Nanobody mutations at a mixed surface of the toxin RelE

A surface that mixes nonpolar side chains with acids and bases sets a binder two tasks: to cover greasy patches closely, and to avoid stripping water from charged groups without giving them a partner. That was the problem at this site on the bacterial addiction module toxin RelE, and the binder was a nanobody (VHH). Every complex described here was predicted, and each effect on binding was computed from the modelled interface, not measured.

Target sequence: MARYTIKYTSQFRKQLKTVKKRGKRFDKLEMVIDLLANDSLLPEEYRDHALTGNWVNHKECHIEPDWLLIYYKQDDVLVLTLVATGTHSDLF

Starting nanobody: QVQLVESGGGLVQPGGSLRLSCAASGFSISNHGVTWVRQAPGKGPEWIATIYGSGFIRYDDSTKGRFTISRDNAKNTLYLQMTSLKPEDTALYYCAKPSLDGLLKGKGPVVYRGPGTQVTVSS

Numbering ran sequentially along each chain, without an antibody scheme. In the starting model, the binder's CDR3 loop laid L100, L103 and L104 across target Y8, L16, F26, L29 and I33, while binder D101 paired with target K20. From CDR2, binder Y52 and R58 both engaged target D34. This nanobody was the first working design, meaning the best so far and the parent of the next mutant.

The mutant N31Y/L100I/P109N was predicted to diminish binding. In CDR1, Y31 still lay against target R25 but lost the hydrogen bond to it. In CDR3, I100 kept target F26 and E30 while losing L29 and I33, and N109 gave up proline's contact with target Y8. Thinner nonpolar packing may have been the cost, although no single mutation could be blamed.

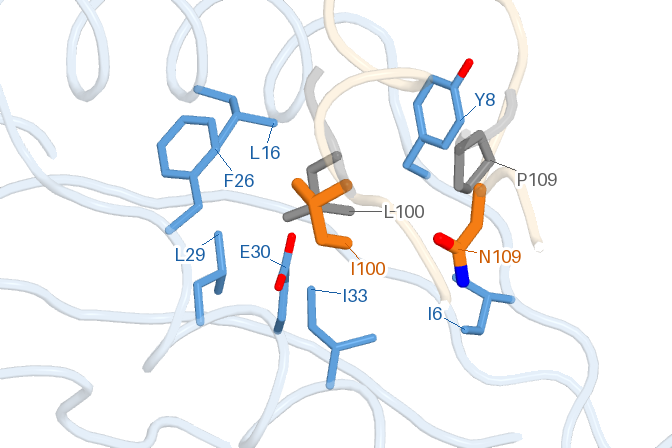
L100I and P109N are shown near target Y8, F26, L29, E30 and I33, with old side chains gray, new ones orange and target residues blue. The close-ups each come from a single predicted structure, whose polar contacts are dashed; a bond that most other predictions lack is treated as absent in the text.

S54T, in CDR2, left predicted binding about the same. Serine had only grazed target M31, whereas threonine, with its extra methyl group, rested against it. The added contact was apparently too small to matter, and the mutation was not kept.

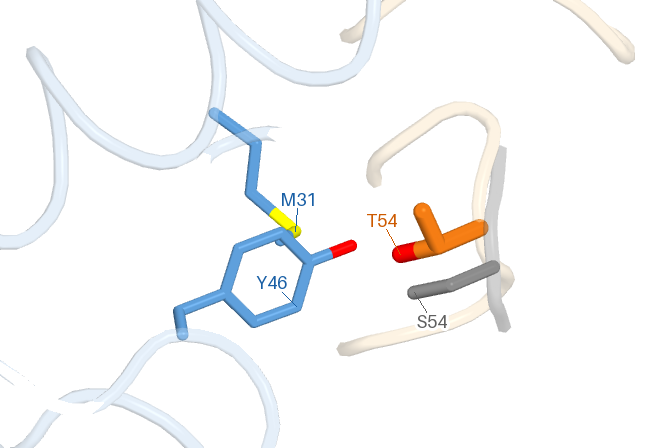
S54T is shown with target M31 and Y46.

L104Y, in CDR3, also made little difference to predicted binding. Tyrosine covered the same target residues as leucine: L16, K17, K20 and F26. Lysine has a long hydrocarbon stem beneath its charge, so this patch could plausibly accept either a ring or an aliphatic group. Leucine stayed.

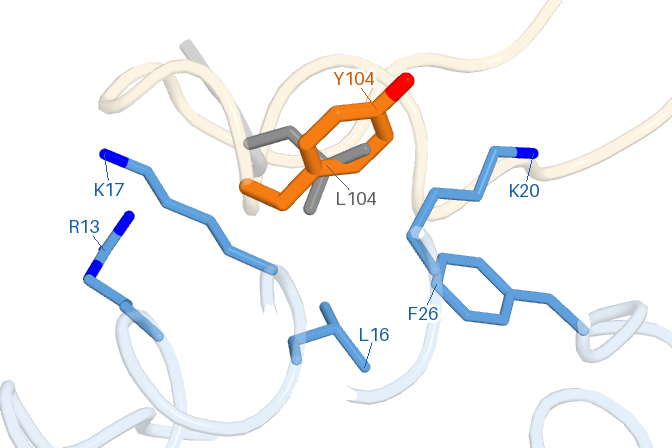
L104Y is shown among target L16, K17, K20 and F26.

Together, R58H/L104D were predicted to diminish binding. Binder R58, in CDR2, had formed a salt bridge with target D34, and L104 had covered the patch around target L16. The mutant could not be placed reliably, so its contacts were unknown. Losing the bridge and putting an acid against nonpolar surface were both possible causes.

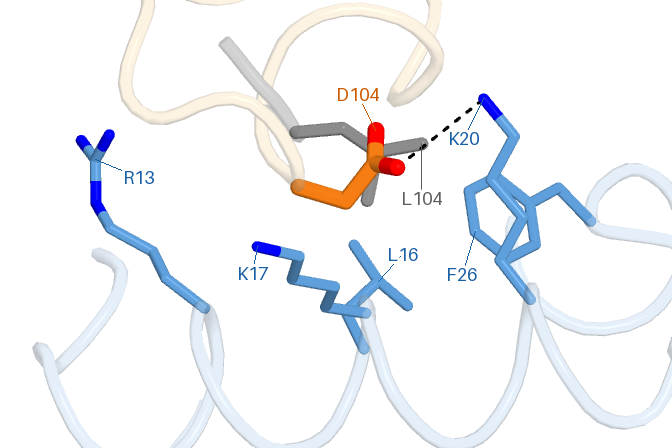
L104D is shown with target R13, L16, K17, K20 and F26.

The CDR3 pair L100H/G106W sharply diminished predicted binding. L100 had nestled against target F26, L29, E30 and I33, while G106 had only brushed target R13. Again no dependable arrangement emerged. A polar ring may have suited the first site poorly, or replacing flexible glycine with bulky tryptophan may have distorted the loop.

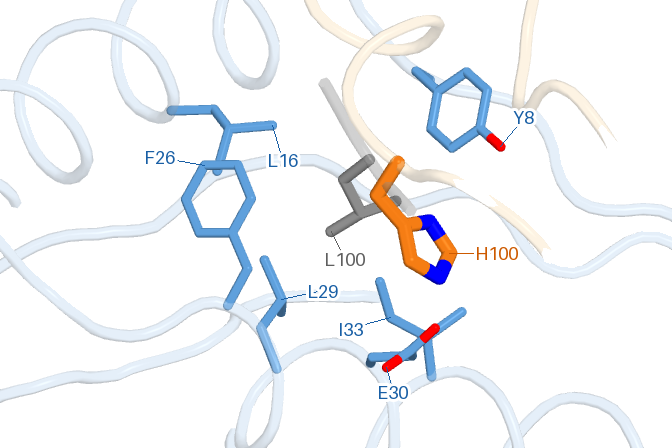
L100H is shown beside target F26, L29, E30 and I33.

P98L, in CDR3, was predicted to boost binding. Proline had made only glancing contact with target E30, whereas leucine lay against target D34. Binder H32 and R58 gained hydrogen bonds to target E30 and S40 respectively, though some contacts went, including that of binder P109 with target Y8. Longer reach or a freer backbone may have let the loop settle better. This mutant became the working design.

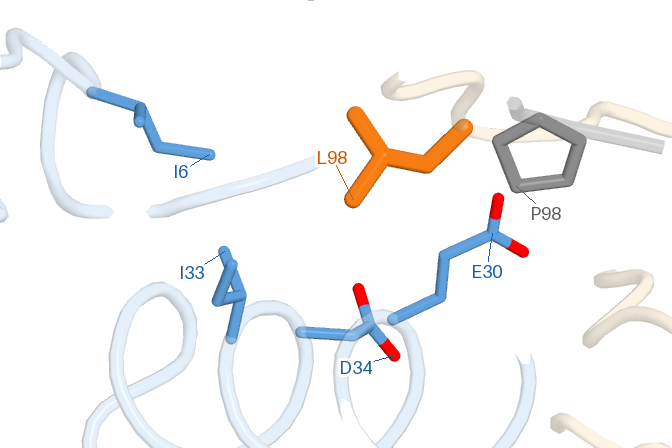
P98L is shown with target I6, E30, I33 and D34.

With L103V, predicted binding was essentially unchanged. Valine kept this CDR3 position's contacts with target Y8 and L16 and its backbone hydrogen bond to R13, and added packing against F12 and R13. However, the nanobody shifted, and binder Y52 and F56 lost some packing. Gains and losses may have cancelled, and L103 was retained.

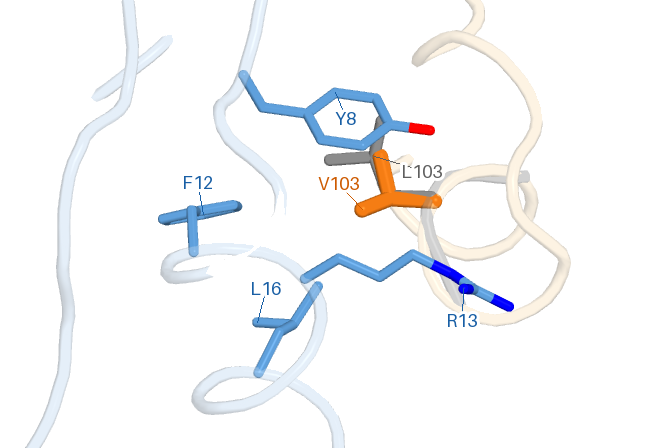
L103V is shown among target Y8, F12, R13 and L16.

R58N/L100H was predicted to diminish binding greatly. The shorter, neutral N58 lost arginine's salt bridge to target D34 and hardly reached L35 or S40. H100 formed its own hydrogen bond to target D34 but let go of L29, and binder Y52 lost its bond to D34. The new polar contact seemed a poor exchange for what disappeared.

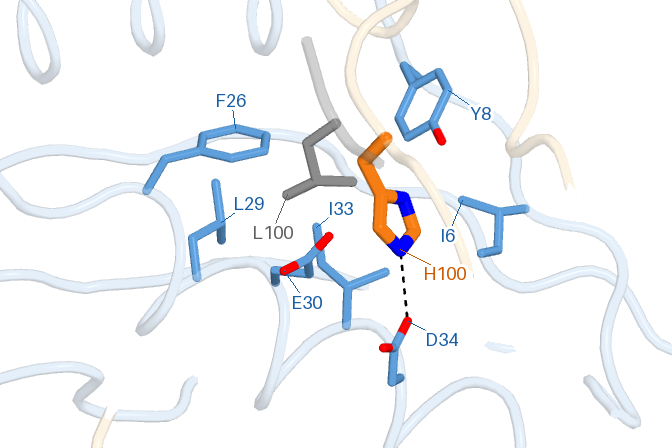
L100H is shown near target L29, E30, I33 and D34.

Y52G, which removed a whole CDR2 side chain, had no clear effect on predicted binding. Tyrosine had covered target M31, D34 and L35 and hydrogen-bonded to D34, while glycine made no lasting contact. The nanobody moved, bringing binder W47 onto target L35 and binder T50 onto target M31, which may have compensated. The working design kept Y52.

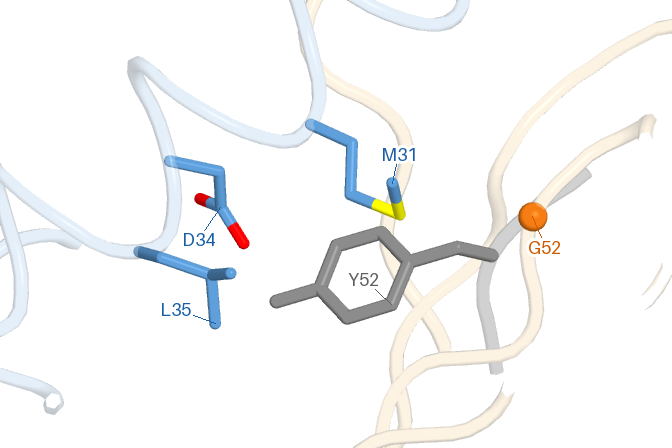
Y52G is shown with target M31, D34 and L35.

L103Q severely diminished predicted binding. Leucine had sat against target Y8 and L16, and the glutamine mutant had no trustworthy placement. Since the smaller valine had been tolerated, the likely difficulty was polarity: an amide pays to leave water, and a nonpolar patch offers little in return.

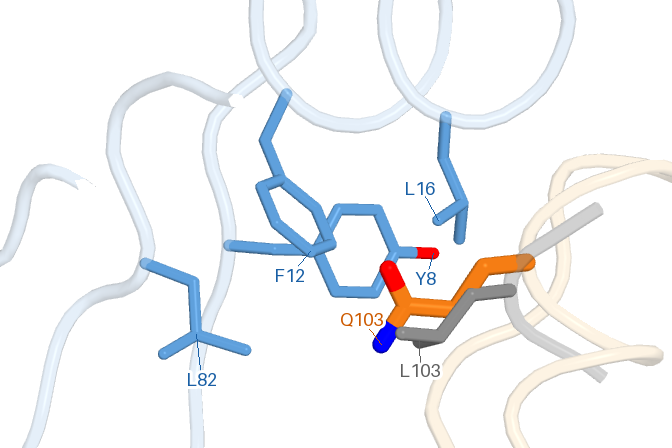
L103Q is shown beside target Y8, F12, L16 and L82.

Predicted binding was diminished by L100Q. Glutamine stayed against target E30 and I33 and added a hydrogen bond to Y8, but it lost leucine's contact with L29. Binder D101 also came close to the like-charged target E30. Reduced nonpolar packing and that repulsion probably outweighed the new bond.

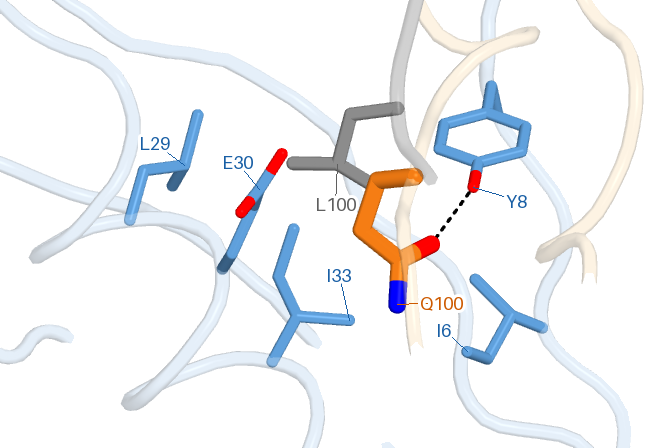
L100Q is shown with target Y8, L29, E30 and I33.

L104Q was likewise predicted to diminish binding. Glutamine remained against target K17 and K20 but lost L16, F26 and the backbone hydrogen bond to R13. Binder D101 again approached target E30. The tolerated tyrosine had kept L16 and F26, suggesting that these nonpolar target residues were the important partners.

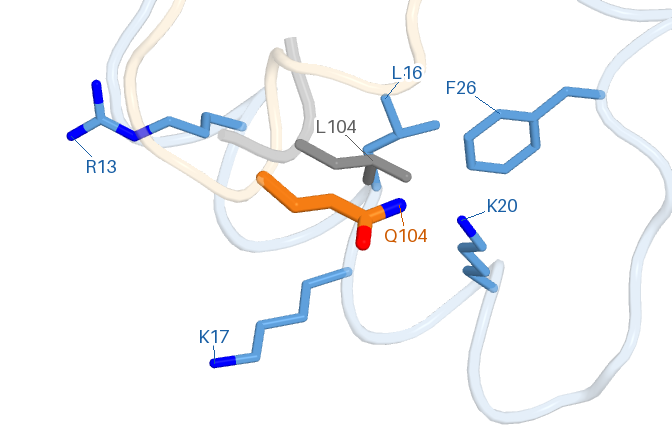
L104Q is shown among target R13, L16, K17, K20 and F26.

For L104N, predicted binding was greatly diminished. Of leucine's target partners, asparagine retained only K17. The same pair of acids drew together, and binder N31 lost its hydrogen bond to target R25. Being polar like glutamine but a carbon shorter, asparagine probably left still more of the patch uncovered.

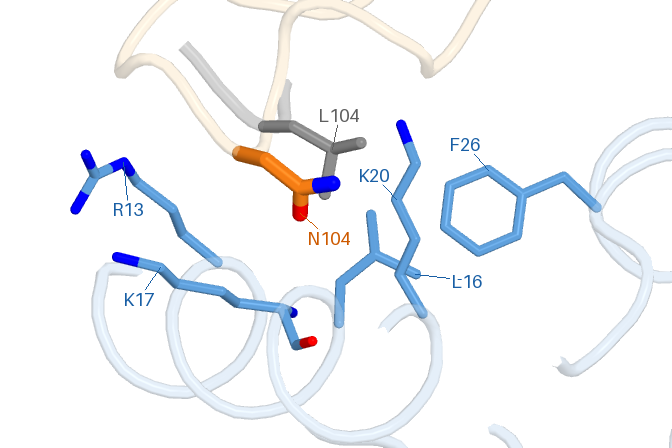
L104N is shown near target R13, L16, K17, K20 and F26.

The triple mutant R58L/L100N/L103H was predicted to diminish binding by a wide margin. It removed the arginine that paired with target D34 and put polar groups in place of the leucines facing target L29, I33, Y8 and L16. No reliable complex was available to explain the result, though it agreed with the glutamine mutants at binder positions 100 and 103. The working design still carried only P98L.

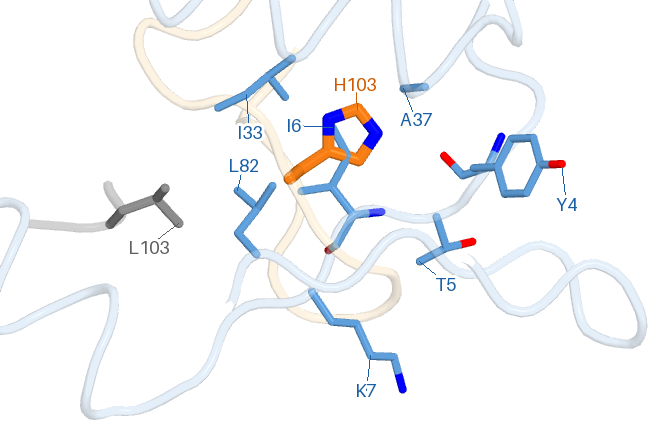
L103H, with the mutant laid onto the earlier design's pose, is shown near target Y4, I6, I33, A37 and L82.

S54T/F56L/L103I boosted predicted binding. In CDR2, T54 closed onto target M31, and L56 preserved phenylalanine's contacts with target M31 and P43. I103 kept leucine's partners and added packing against target F12 and R13, while binder K97 gained a salt bridge to target E30. Fuller nonpolar coverage may have helped, but S54T alone had been neutral, as had valine with similar contacts at 103, so the credit could not be assigned. All three mutations entered the working design.

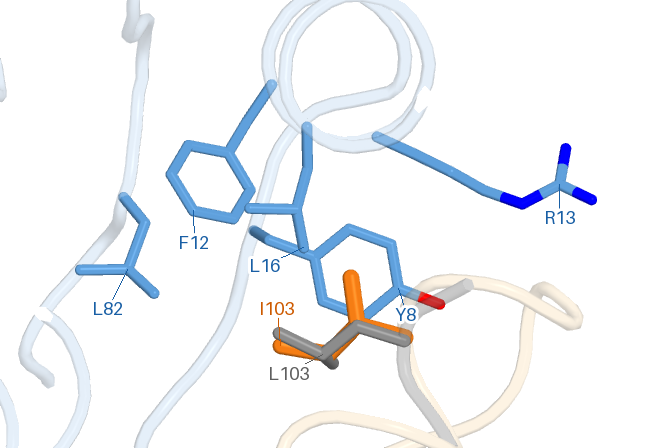
L103I is shown among target Y8, F12, R13 and L16.

H32W, in CDR1, left predicted binding roughly where it was. Histidine's hydrogen bond to target E30 gave way to tryptophan's packing across target F26, D27 and E30. This looked like an even trade, and histidine was retained.

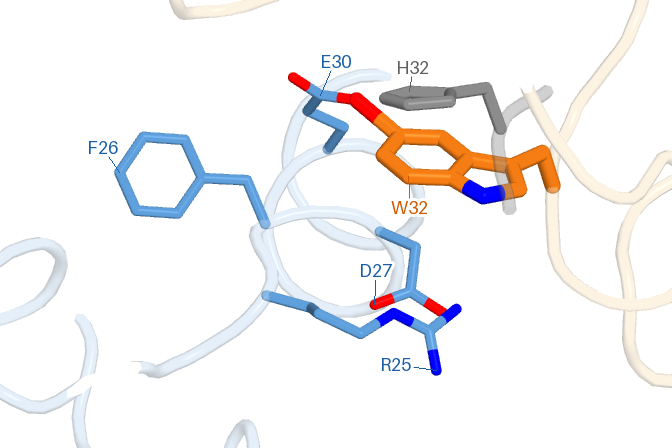
H32W is shown with target R25, F26, D27 and E30.

T54W/L104Y/G108F was predicted to diminish binding steeply. W54 left target M31 for R25, D27 and K28. Y104 gained a hydrogen bond to target K20 but lost L16, and F108, in CDR3, found no stable partner where glycine had skimmed target Y8. Binder Y52 also lost its bond to target D34. Since L104Y alone had been tolerated in the starting design, the other mutations or the combined bulk may have disturbed the fit.

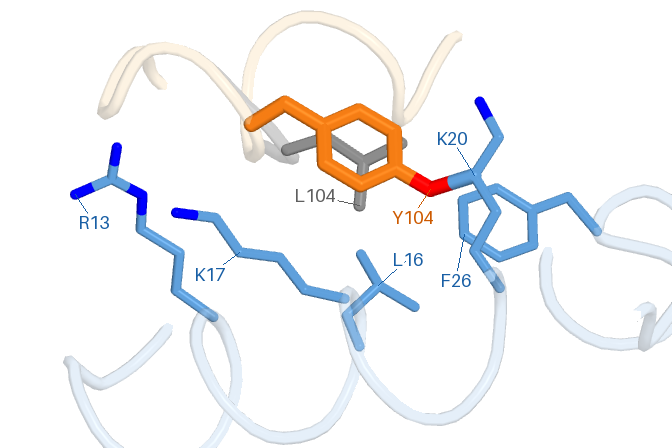
L104Y is shown beside target R13, L16, K17, K20 and F26.

The CDR3 mutations D101E/G108E were predicted to boost binding. D101 no longer held a steady contact in the working design, but glutamate, one carbon longer, formed a salt bridge with target K20 and lay against F26. E108 replaced glycine's faint contact near target Y8 with a salt bridge to target K7. Matching acids to these lysines probably helped, although neither mutation was tested alone. Both were kept.

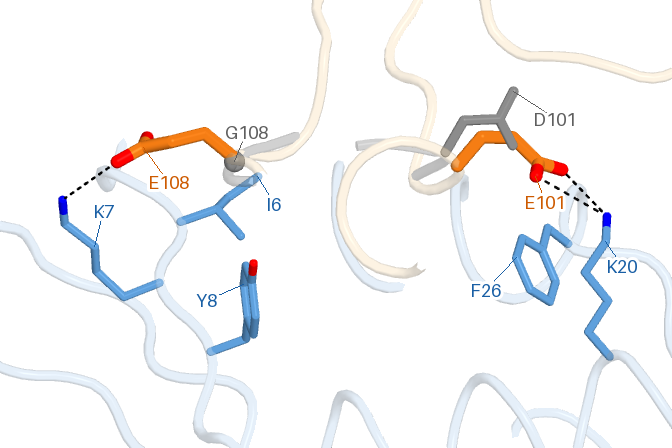
D101E and G108E are shown with target K7, Y8, K20 and F26.

The best design overall was therefore S54T/F56L/P98L/D101E/L103I/G108E. It was predicted to bind far better than the starting nanobody, although confidence in its modelled interface was only moderate.

Final nanobody: QVQLVESGGGLVQPGGSLRLSCAASGFSISNHGVTWVRQAPGKGPEWIATIYGTGLIRYDDSTKGRFTISRDNAKNTLYLQMTSLKPEDTALYYCAKLSLEGILKGKEPVVYRGPGTQVTVSS

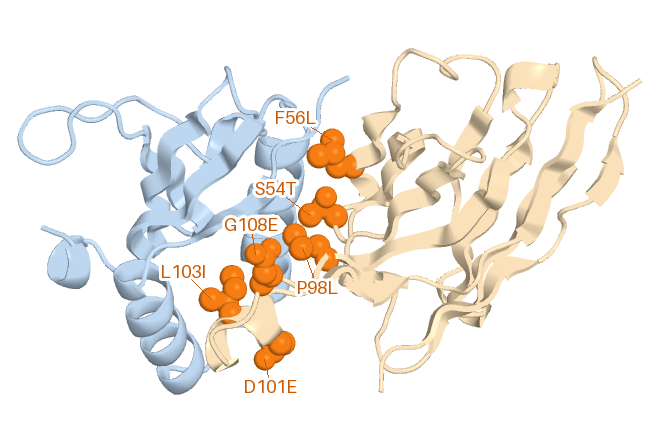
The whole final complex is shown with the target pale blue, the binder pale orange and side chains that differ from the start as orange spheres.

Against this target, the predictions favored a nonpolar CDR3 core: leucine at binder position 100 against target L29 and I33, an aliphatic residue at 103 against target Y8, F12 and L16, and leucine at 104 reaching target L16 and F26. Leucine was preferred to proline at 98. Around that core they favored complementary charges, with binder E101 and E108 meeting target K20 and K7, and binder K97 meeting target E30.

CDR2 appeared more adaptable. Its Y52, T54 and L56 covered target M31 and L35, yet Y52 could be removed without clear predicted cost. Keeping binder R58 was the cautious choice, since it was only replaced alongside core mutations and ended up bonded to the backbone of target L41 instead of to D34. The predictions argued most clearly against polar side chains such as amides at binder positions 100, 103 and 104, even where a hydrogen bond was gained, and also warned against bringing a binder acid near target E30 or adding several bulky aromatics at once.